Biochemist: The site on this phage tail terminator protein from Lacticaseibacillus mixes acidic side chains with a tyrosine, a methionine, a histidine and an arginine. How does a 70-residue minibinder compete with water for such a surface?

The target sequence is: MDFAERLRDKINALGQPIQTILGTLTEKESAALTTMPGGQVIRSYMDGEMDKRLQYQYAIKCQAARSAVANVQLWAVTNLLESLETVPSRDGSYHFDSIMITSQPAQSNADEAGFYYWTVDFSADLTTFKKE

The starting binder is: DNYEGVLGIEVYVKKNRIRVGLDFEKPGSQDYYAVWDKKKKKIIKLYKKTKKVSEKKAKKIVLEIIKKVQ

Predicted starting complex, target first:
């Protein structure tokens, strides 16, 4: 199920300064799309289709001097997430229904290395199809 | 509305799609269903696992329901 990959590609198509990766932020300046706990099957259908609500976090790691860049990028990604009408699957494994922001953009305290974290949390409603 | 032979109707309205299930075999069975694409304005998926209704009759019912919920 390639939704996270396709969403990462949509985010990177914005042309923002910090490239988004899947999974975990690096030790350097980075941005990541992360699958979060709390995903649910809302409904299962008799044909094997399912309605799922999955949880994600988008995060940017940067030093204080780059805070303006991170803030602009986080809001650009948030606006994209709120405006998305389609996120086409490459392999036909899902259909995108909607995204809802579940925690508005926020900035964390610095870590021991002086990096700040900029995050937005959201859910994605998908229809998944039975593997053939 | 009351449709002869239909034991239940399940309607799921999503942002870009509507799914309508009809129960002919038992309540909740959804042995006939249609998926409507709001942008294309057409049914993009049909499923029938029952002999208790003709395709023509079941399709007419789902199209009426889709019209009412838009």
């Amino acid at each position: 199920m390639d939704f996270a990959e396709r969403l990462r590609d949509k985010i990177n198509a914005l042309g923002q300064p910090i490239q988004t990766i899947l999974g975990t932020l690096t030790e350097k300046e980075s941005a990541a799309l992360t699958t979060m706990p709390g995903g649910q099957v809302i409904r299962s259908y008799m044909d094997g289709e399912m309605d799922k609500r999955l949880q994600y976090q988008y995060a940017i790691k940067c030093q204080a001097a780059r805070s303006a860049v991170a803030n602009v990028q986080l809001w650009a990604v948030t606006n994209l997430l709120e405006s998305l009408e389609t996120v086409p699957s490459r392999d036909g494994s899902y259909h995108f229904d909607s995204i809802m922001i579940t925690s508005q953009p926020a900035q964390s305290n610095a870590d021991e290395a002086g990096f700040y974290y900029w995050t937005v949390d959201f859910s994605a409603d998908l229809t998944t199809f039975k593997k053939e | 509305d009351n449709y002869e032979g239909v034991l239940g109707i399940e309607v799921y309205v999503k942002k870009n799609r509507i799914r309508v299930g009809l129960d002919f075999e038992k309540p909740g069975s959804q042995d006939y269903y249609a998926v409507w694409d709001k942008k294309k304005k057409k049914i993009i998926k049909l499923y029938k696992k029952t002999k208790k209704v003709s395709e023509k009759k079941a399709k007419k019912i789902v199209l009426e329901i889709i019209k009412k919920v838009q």

Structural biologist: All the structures and binding effects here are computed estimates, with no experimental test behind them. At the start, the binder's Lys14, Arg19, Lys39 and Lys45 form salt bridges with target carboxylates. Its Tyr12 rests against the target's Arg43 and Tyr45, its Arg17 meets target His95, and its Tyr33 and Tyr47 touch target Asp47. Each candidate is compared with its parent, the best design so far.

Biochemist: What happens with isoleucine in place of Lys14 and asparagine in place of Gln30, both in binder loops?

Structural biologist: That ranks far worse. Lys14 forms a salt bridge with target Asp51 and a hydrogen bond with Thr127, while Gln30 only grazes target Tyr45. The candidate has no reliable placement on the target. Losing the lysine's charged tip is a plausible cause, but the edits aren't separated here.

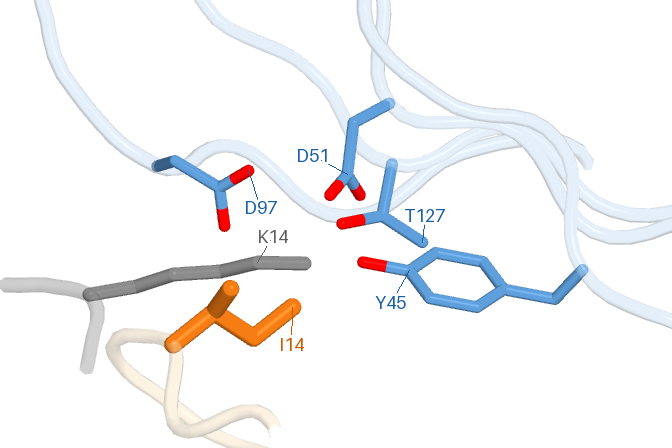
Isoleucine in place of Lys14, with the old side chain gray, the new one orange, and target Tyr45, Asp51, Asp97 and Thr127 blue. These views use one predicted model apiece and draw its polar contacts as dashes; the text follows the consensus of the predictions, so the two can differ.

Biochemist: And isoleucine in place of Arg17, on the second strand?

Structural biologist: Predicted binding is reduced. Arg17 lies against target His95 and hydrogen-bonds to it, and with isoleucine the binding geometry becomes uncertain. A short, branched hydrocarbon cannot make that bond and probably lacks the reach too.

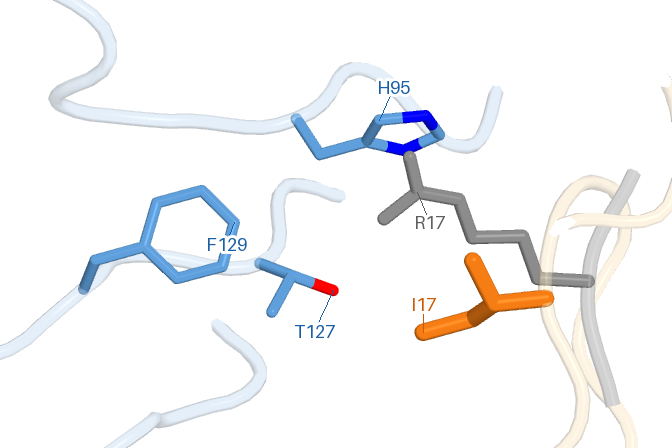
Isoleucine in place of Arg17, with target His95, Thr127 and Phe129.

Biochemist: What about glutamate in place of Lys14, with arginine in place of Lys15?

Structural biologist: By the model, it is far less likely to bind, and no convincing complex emerges. Lys15 only brushes target Leu84, Glu85, Asp97 and Ser98, and arginine preserves its charge. Glutamate reverses the charge facing target Asp51, so I suspect repulsion, though either edit could contribute.

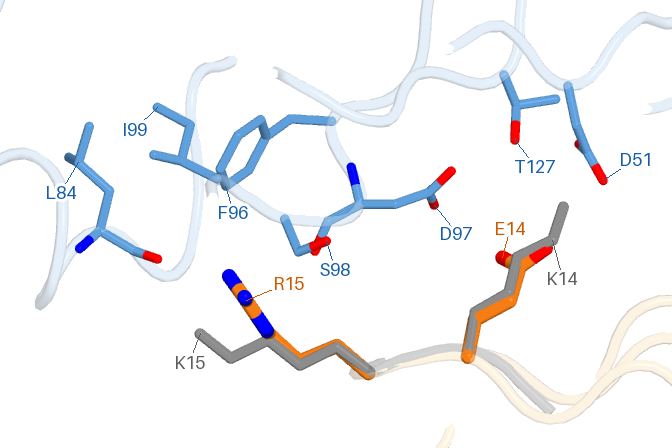
Glutamate in place of Lys14 and arginine in place of Lys15, overlaid on the parent's pose near target Asp51, Asp97, Ser98 and Thr127.

Biochemist: How about leucine in place of Gly21 and arginine in place of Tyr47?

Structural biologist: This candidate ranks better and becomes the parent. Gly21, on the second strand, makes no lasting contact, whereas leucine sits against target Tyr45. On the fourth strand, Arg47 gives up the tyrosine's contact with target Asp47 without finding a steady partner, and binder Arg19 loses its bridge to that aspartate. Covering an aromatic ring with leucine may outweigh those losses, but the gain belongs to the pair.

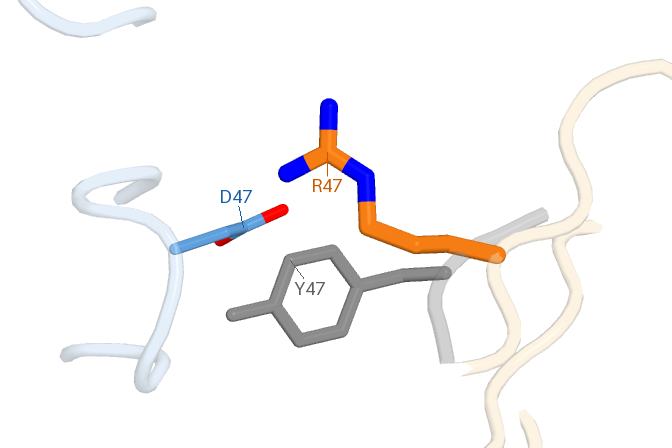
Arginine in place of Tyr47, with target Asp47.

Biochemist: What does aspartate in place of Lys14 do?

Structural biologist: It is predicted to impair binding severely. The lysine's links to target Asp51 and Thr127 give way to a complex the model cannot define. This edit stands alone, so position 14 itself matters, presumably because a carboxylate is repelled where an ammonium group is attracted.

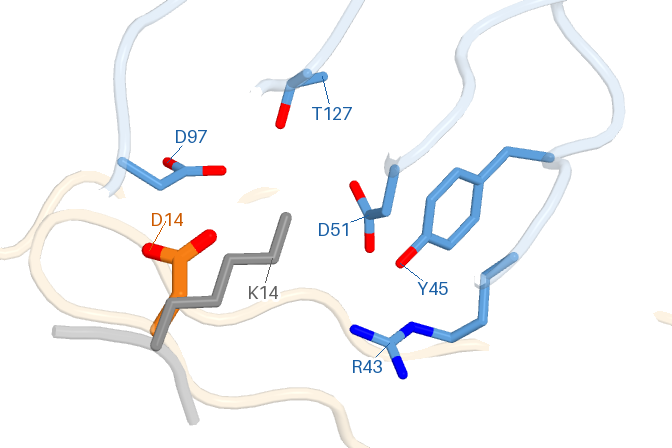
Aspartate in place of Lys14, with target Arg43, Tyr45, Asp51, Asp97 and Thr127.

Biochemist: And leucine in place of Arg17, together with tyrosine in place of Lys45?

Structural biologist: The modelled interaction gets much weaker, with no dependable arrangement. In the parent, Arg17 engages target His95, and Lys45, on the fourth strand, bridges target Asp47 and Glu49 while resting against the latter. Each edit removes a positive charge facing an acidic surface, so both may hurt.

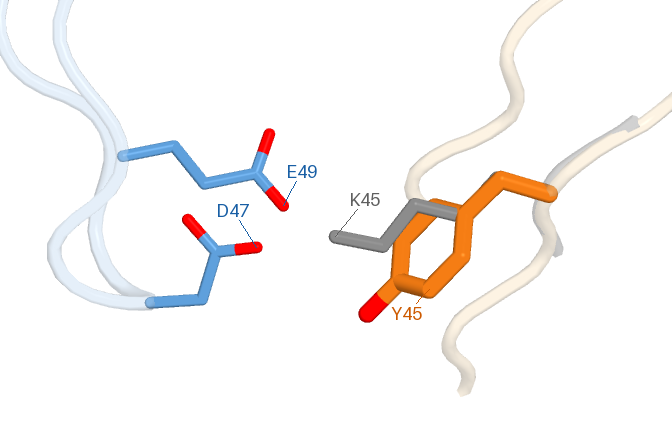
Tyrosine in place of Lys45, overlaid on the parent's pose beside target Asp47 and Glu49.

Biochemist: What about methionine in place of Lys15?

Structural biologist: Predicted binding is improved, and the edit is carried forward. In the parent, this loop lysine touches target Ser98. Methionine lies against both Ser98 and Glu85, and the binder's neighboring Asn16 gains a hydrogen bond to the Glu85 backbone. A flexible, uncharged chain seems to let the loop settle more snugly.

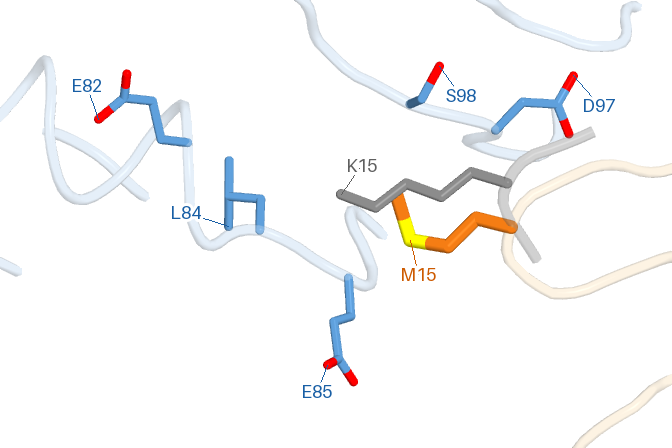
Methionine in place of Lys15, with target Leu84, Glu85, Asp97 and Ser98.

Biochemist: And phenylalanine in place of Met15?

Structural biologist: It ranks far worse. Where methionine fits against target Glu85 and Ser98, phenylalanine leaves the binder without a trustworthy position. The rigid ring may be too bulky for that spot.

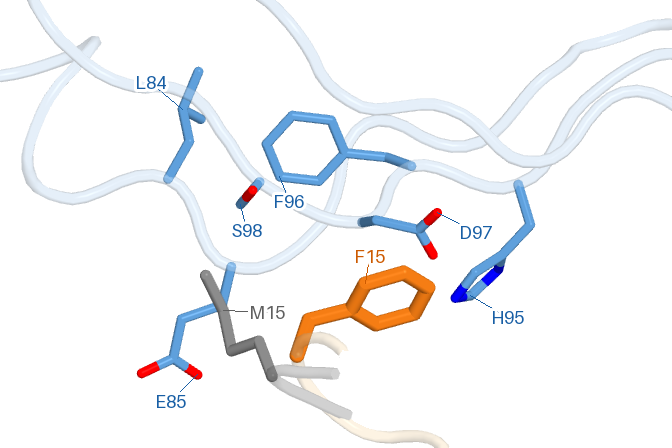
Phenylalanine in place of Met15, overlaid on the parent's pose near target Leu84, Glu85, Asp97 and Ser98.

Biochemist: How does methionine in place of Lys14 fare?

Structural biologist: Predicted binding is greatly reduced, and the docking is uncertain. In this parent, Lys14 bridges target Asp97 as well as Asp51 and still hydrogen-bonds to Thr127. Methionine roughly keeps its length and flexibility, which suggests that the charged tip is what counts.

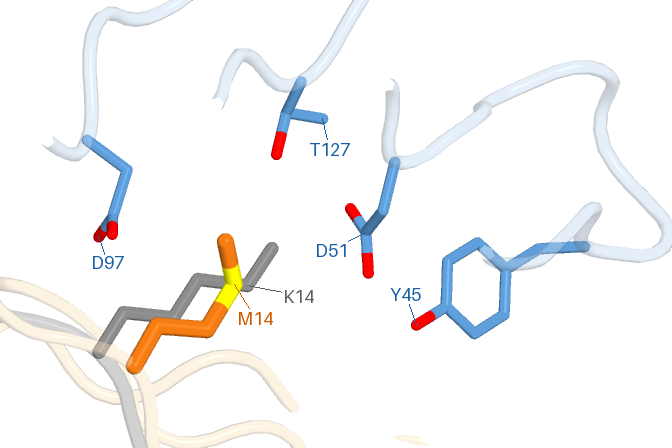
Methionine in place of Lys14, with target Tyr45, Asp51, Asp97 and Thr127.

Biochemist: What comes of aspartate in place of Tyr33 and glutamate in place of Lys57?

Structural biologist: The modelled interaction gets much stronger, and both edits pass into the parent. Tyr33, on the third strand, touches and hydrogen-bonds to target Asp47. Aspartate instead puts a like charge near it, which is normally unfavorable. However, binder Arg19 regains its bridge to Asp47, and binder Arg47 now rests against that residue. Position 57, in the helix, has no stable target contact before or after. Repositioned arginines may help, but the contacts don't fully explain so large a gain or show which edit produces it.

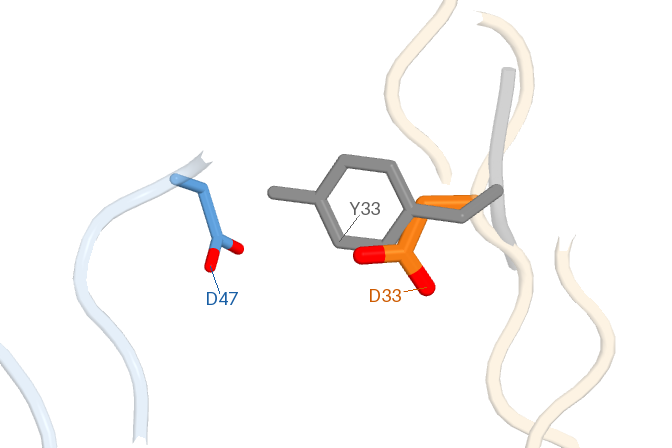
Aspartate in place of Tyr33, with target Asp47.

Biochemist: What about lysine in place of Met15, plus glutamate in place of Gln30?

Structural biologist: That ranks worse. Lys15 touches target Ser98 and makes a backbone hydrogen bond with Asp97, but the packing against Glu85 goes. So do binder Asn16's bond to target Glu85 and binder Lys14's bridge to target Asp97. Glu30 still touches target Met46 but lacks glutamine's hydrogen bond to its backbone. Either set of losses could be responsible.

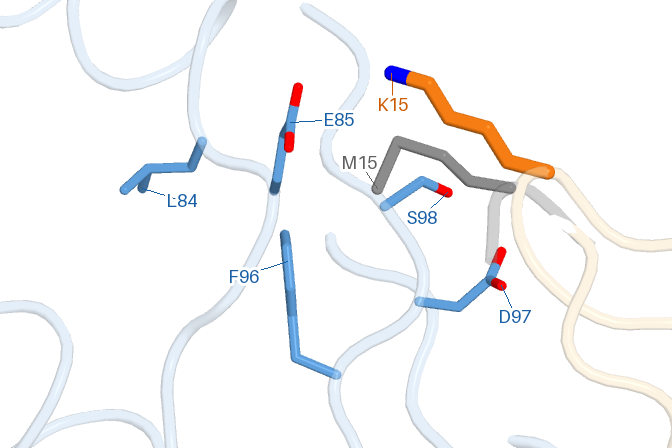
Lysine in place of Met15, with target Leu84, Glu85, Asp97 and Ser98.

Biochemist: And tryptophan in place of Gln30?

Structural biologist: Predicted binding is essentially unchanged, so the parent stays. Glutamine's packing and hydrogen bond at target Met46 are exchanged for tryptophan's contact with target Tyr45, and binder Lys45 gains packing against target Glu49. It looks like an even trade.

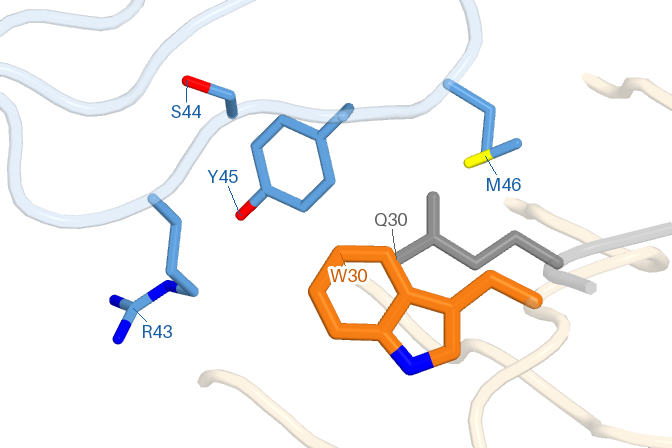
Tryptophan in place of Gln30, with target Arg43, Ser44, Tyr45 and Met46.

Biochemist: How about serine in place of Tyr12 and leucine in place of Met15?

Structural biologist: Together they are predicted to impair binding greatly. Tyr12, on the first strand, lies against target Arg43 and Tyr45, whereas serine scarcely reaches target Asp51. Leu15 keeps target Glu85 but loses Ser98. Binder Glu10 gains a bridge to target Arg43, and binder Gln30 picks up target Tyr45 and the Ser44 backbone, yet these don't compensate. The missing aromatic ring may be costly, although leucine could share the blame.

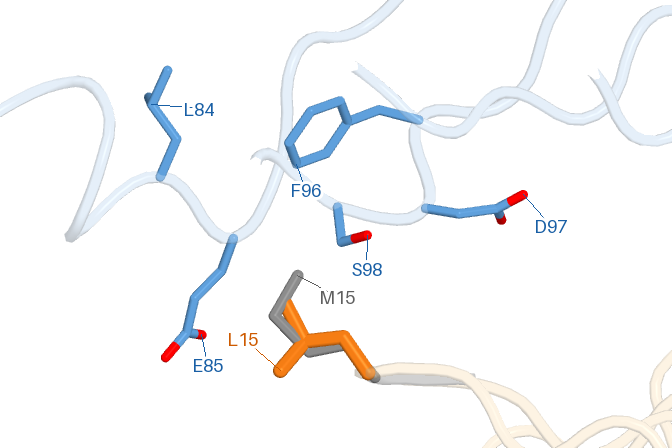
Leucine in place of Met15, with target Leu84, Glu85, Asp97 and Ser98.

Biochemist: What happens with alanine in place of Lys14 and serine in place of Gln30?

Structural biologist: The candidate is far less likely to bind, by the model, and its position is unresolved. Alanine cannot reproduce the lysine's bonds to target Asp51, Asp97 and Thr127, and serine may be too short to reach target Met46. That fits the other Lys14 replacements, without excluding a cost from serine.

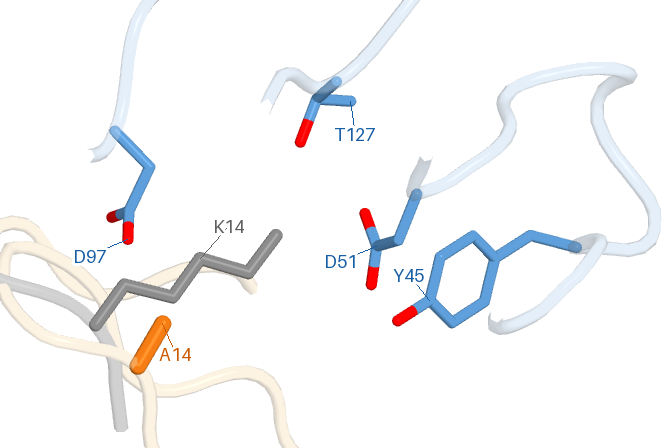
Alanine in place of Lys14, with target Tyr45, Asp51, Asp97 and Thr127.

Biochemist: And leucine in place of Arg19, with tryptophan in place of Gln30?

Structural biologist: It ranks far worse, with no credible binding geometry. Arg19, on the second strand, lies against target Tyr45 and bridges Asp47 and Glu49, while Gln30 holds target Met46. Since tryptophan alone makes little difference, the likely cause is leucine, which offers those carboxylates no charge.

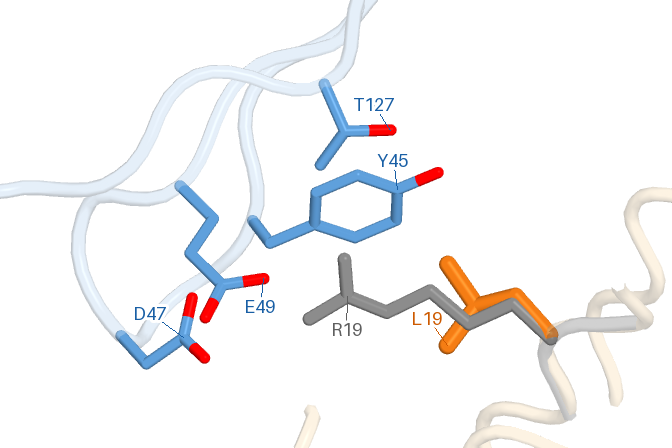
Leucine in place of Arg19, overlaid on the parent's pose near target Tyr45, Asp47, Glu49 and Thr127.

Biochemist: What about leucine in place of Lys45?

Structural biologist: Predicted binding is sharply reduced, and the model cannot place the binder reliably. Lys45 pairs with target Asp47 and Glu49, which leucine cannot do. Apparently binder Arg19 is not enough for this acidic patch.

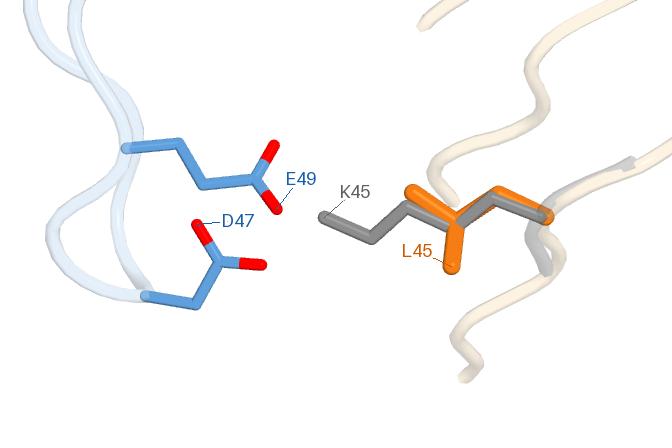
Leucine in place of Lys45, with target Asp47 and Glu49.

Biochemist: And asparagine in place of Arg19?

Structural biologist: The modelled interaction becomes far weaker. Asparagine still touches target Tyr45 but loses the bridges to Asp47 and Glu49. Binder Tyr12 also leaves target Tyr45, and binder Lys14 loses its bonds to target Asp97 and Thr127. New contacts from binder Asp33 and Arg47 to target Met46 don't make up for this. I infer that arginine's reach and charge help keep the whole interface aligned.

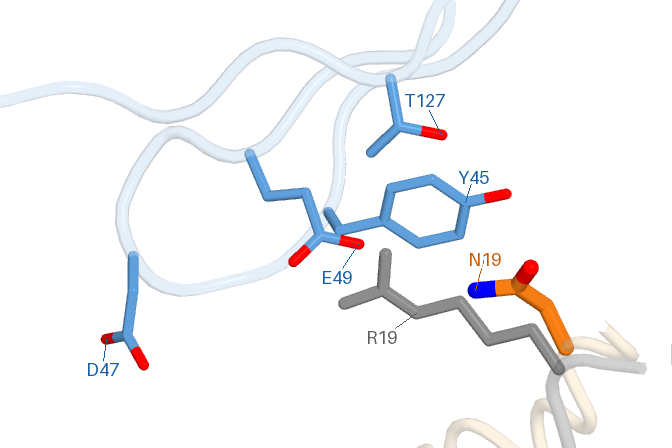
Asparagine in place of Arg19, with target Tyr45, Asp47, Glu49 and Thr127.

Biochemist: Which design is best overall?

Structural biologist: The one with methionine in place of Lys15, leucine in place of Gly21, aspartate in place of Tyr33, arginine in place of Tyr47 and glutamate in place of Lys57. It ranks far better than the start, and its interface is predicted with confidence.

Its sequence is: DNYEGVLGIEVYVKMNRIRVLLDFEKPGSQDYDAVWDKKKKKIIKLRKKTKKVSEKEAKKIVLEIIKKVQ

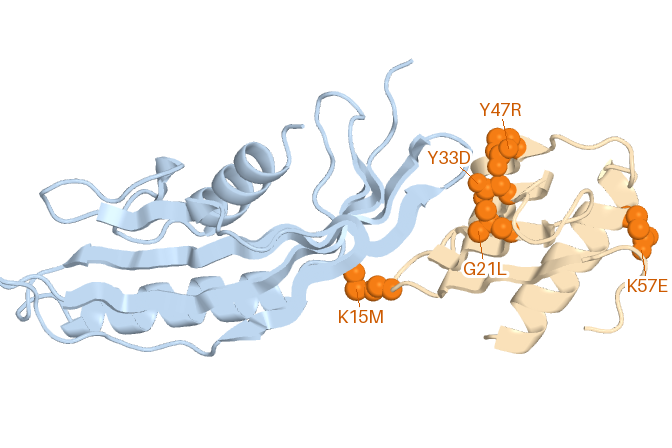
The final complex, with the target pale blue, the binder pale orange and the side chains that differ from the start as orange spheres.

Biochemist: So what does this target want from a binder?

Structural biologist: The predictions favor long, positive side chains at specific positions: Lys14 for target Asp51, Asp97 and Thr127, Arg19 and Lys45 for target Asp47 and Glu49, and Arg17 for target His95. Binder Lys39 also bridges target Glu85, though no candidate tests it.

Around those charges, they favor close packing, with flexible Met15 against target Glu85 and Ser98. Binder Tyr12 and Leu21 appear useful against target Tyr45, but that evidence comes from paired edits, as does the case for binder Asp33, Arg47 and Glu57. Binder position 30 accepts glutamine or tryptophan. The predictions argue against phenylalanine at 15, against branched hydrocarbons at 17, and above all against giving up the positive charge at 14, 19 or 45.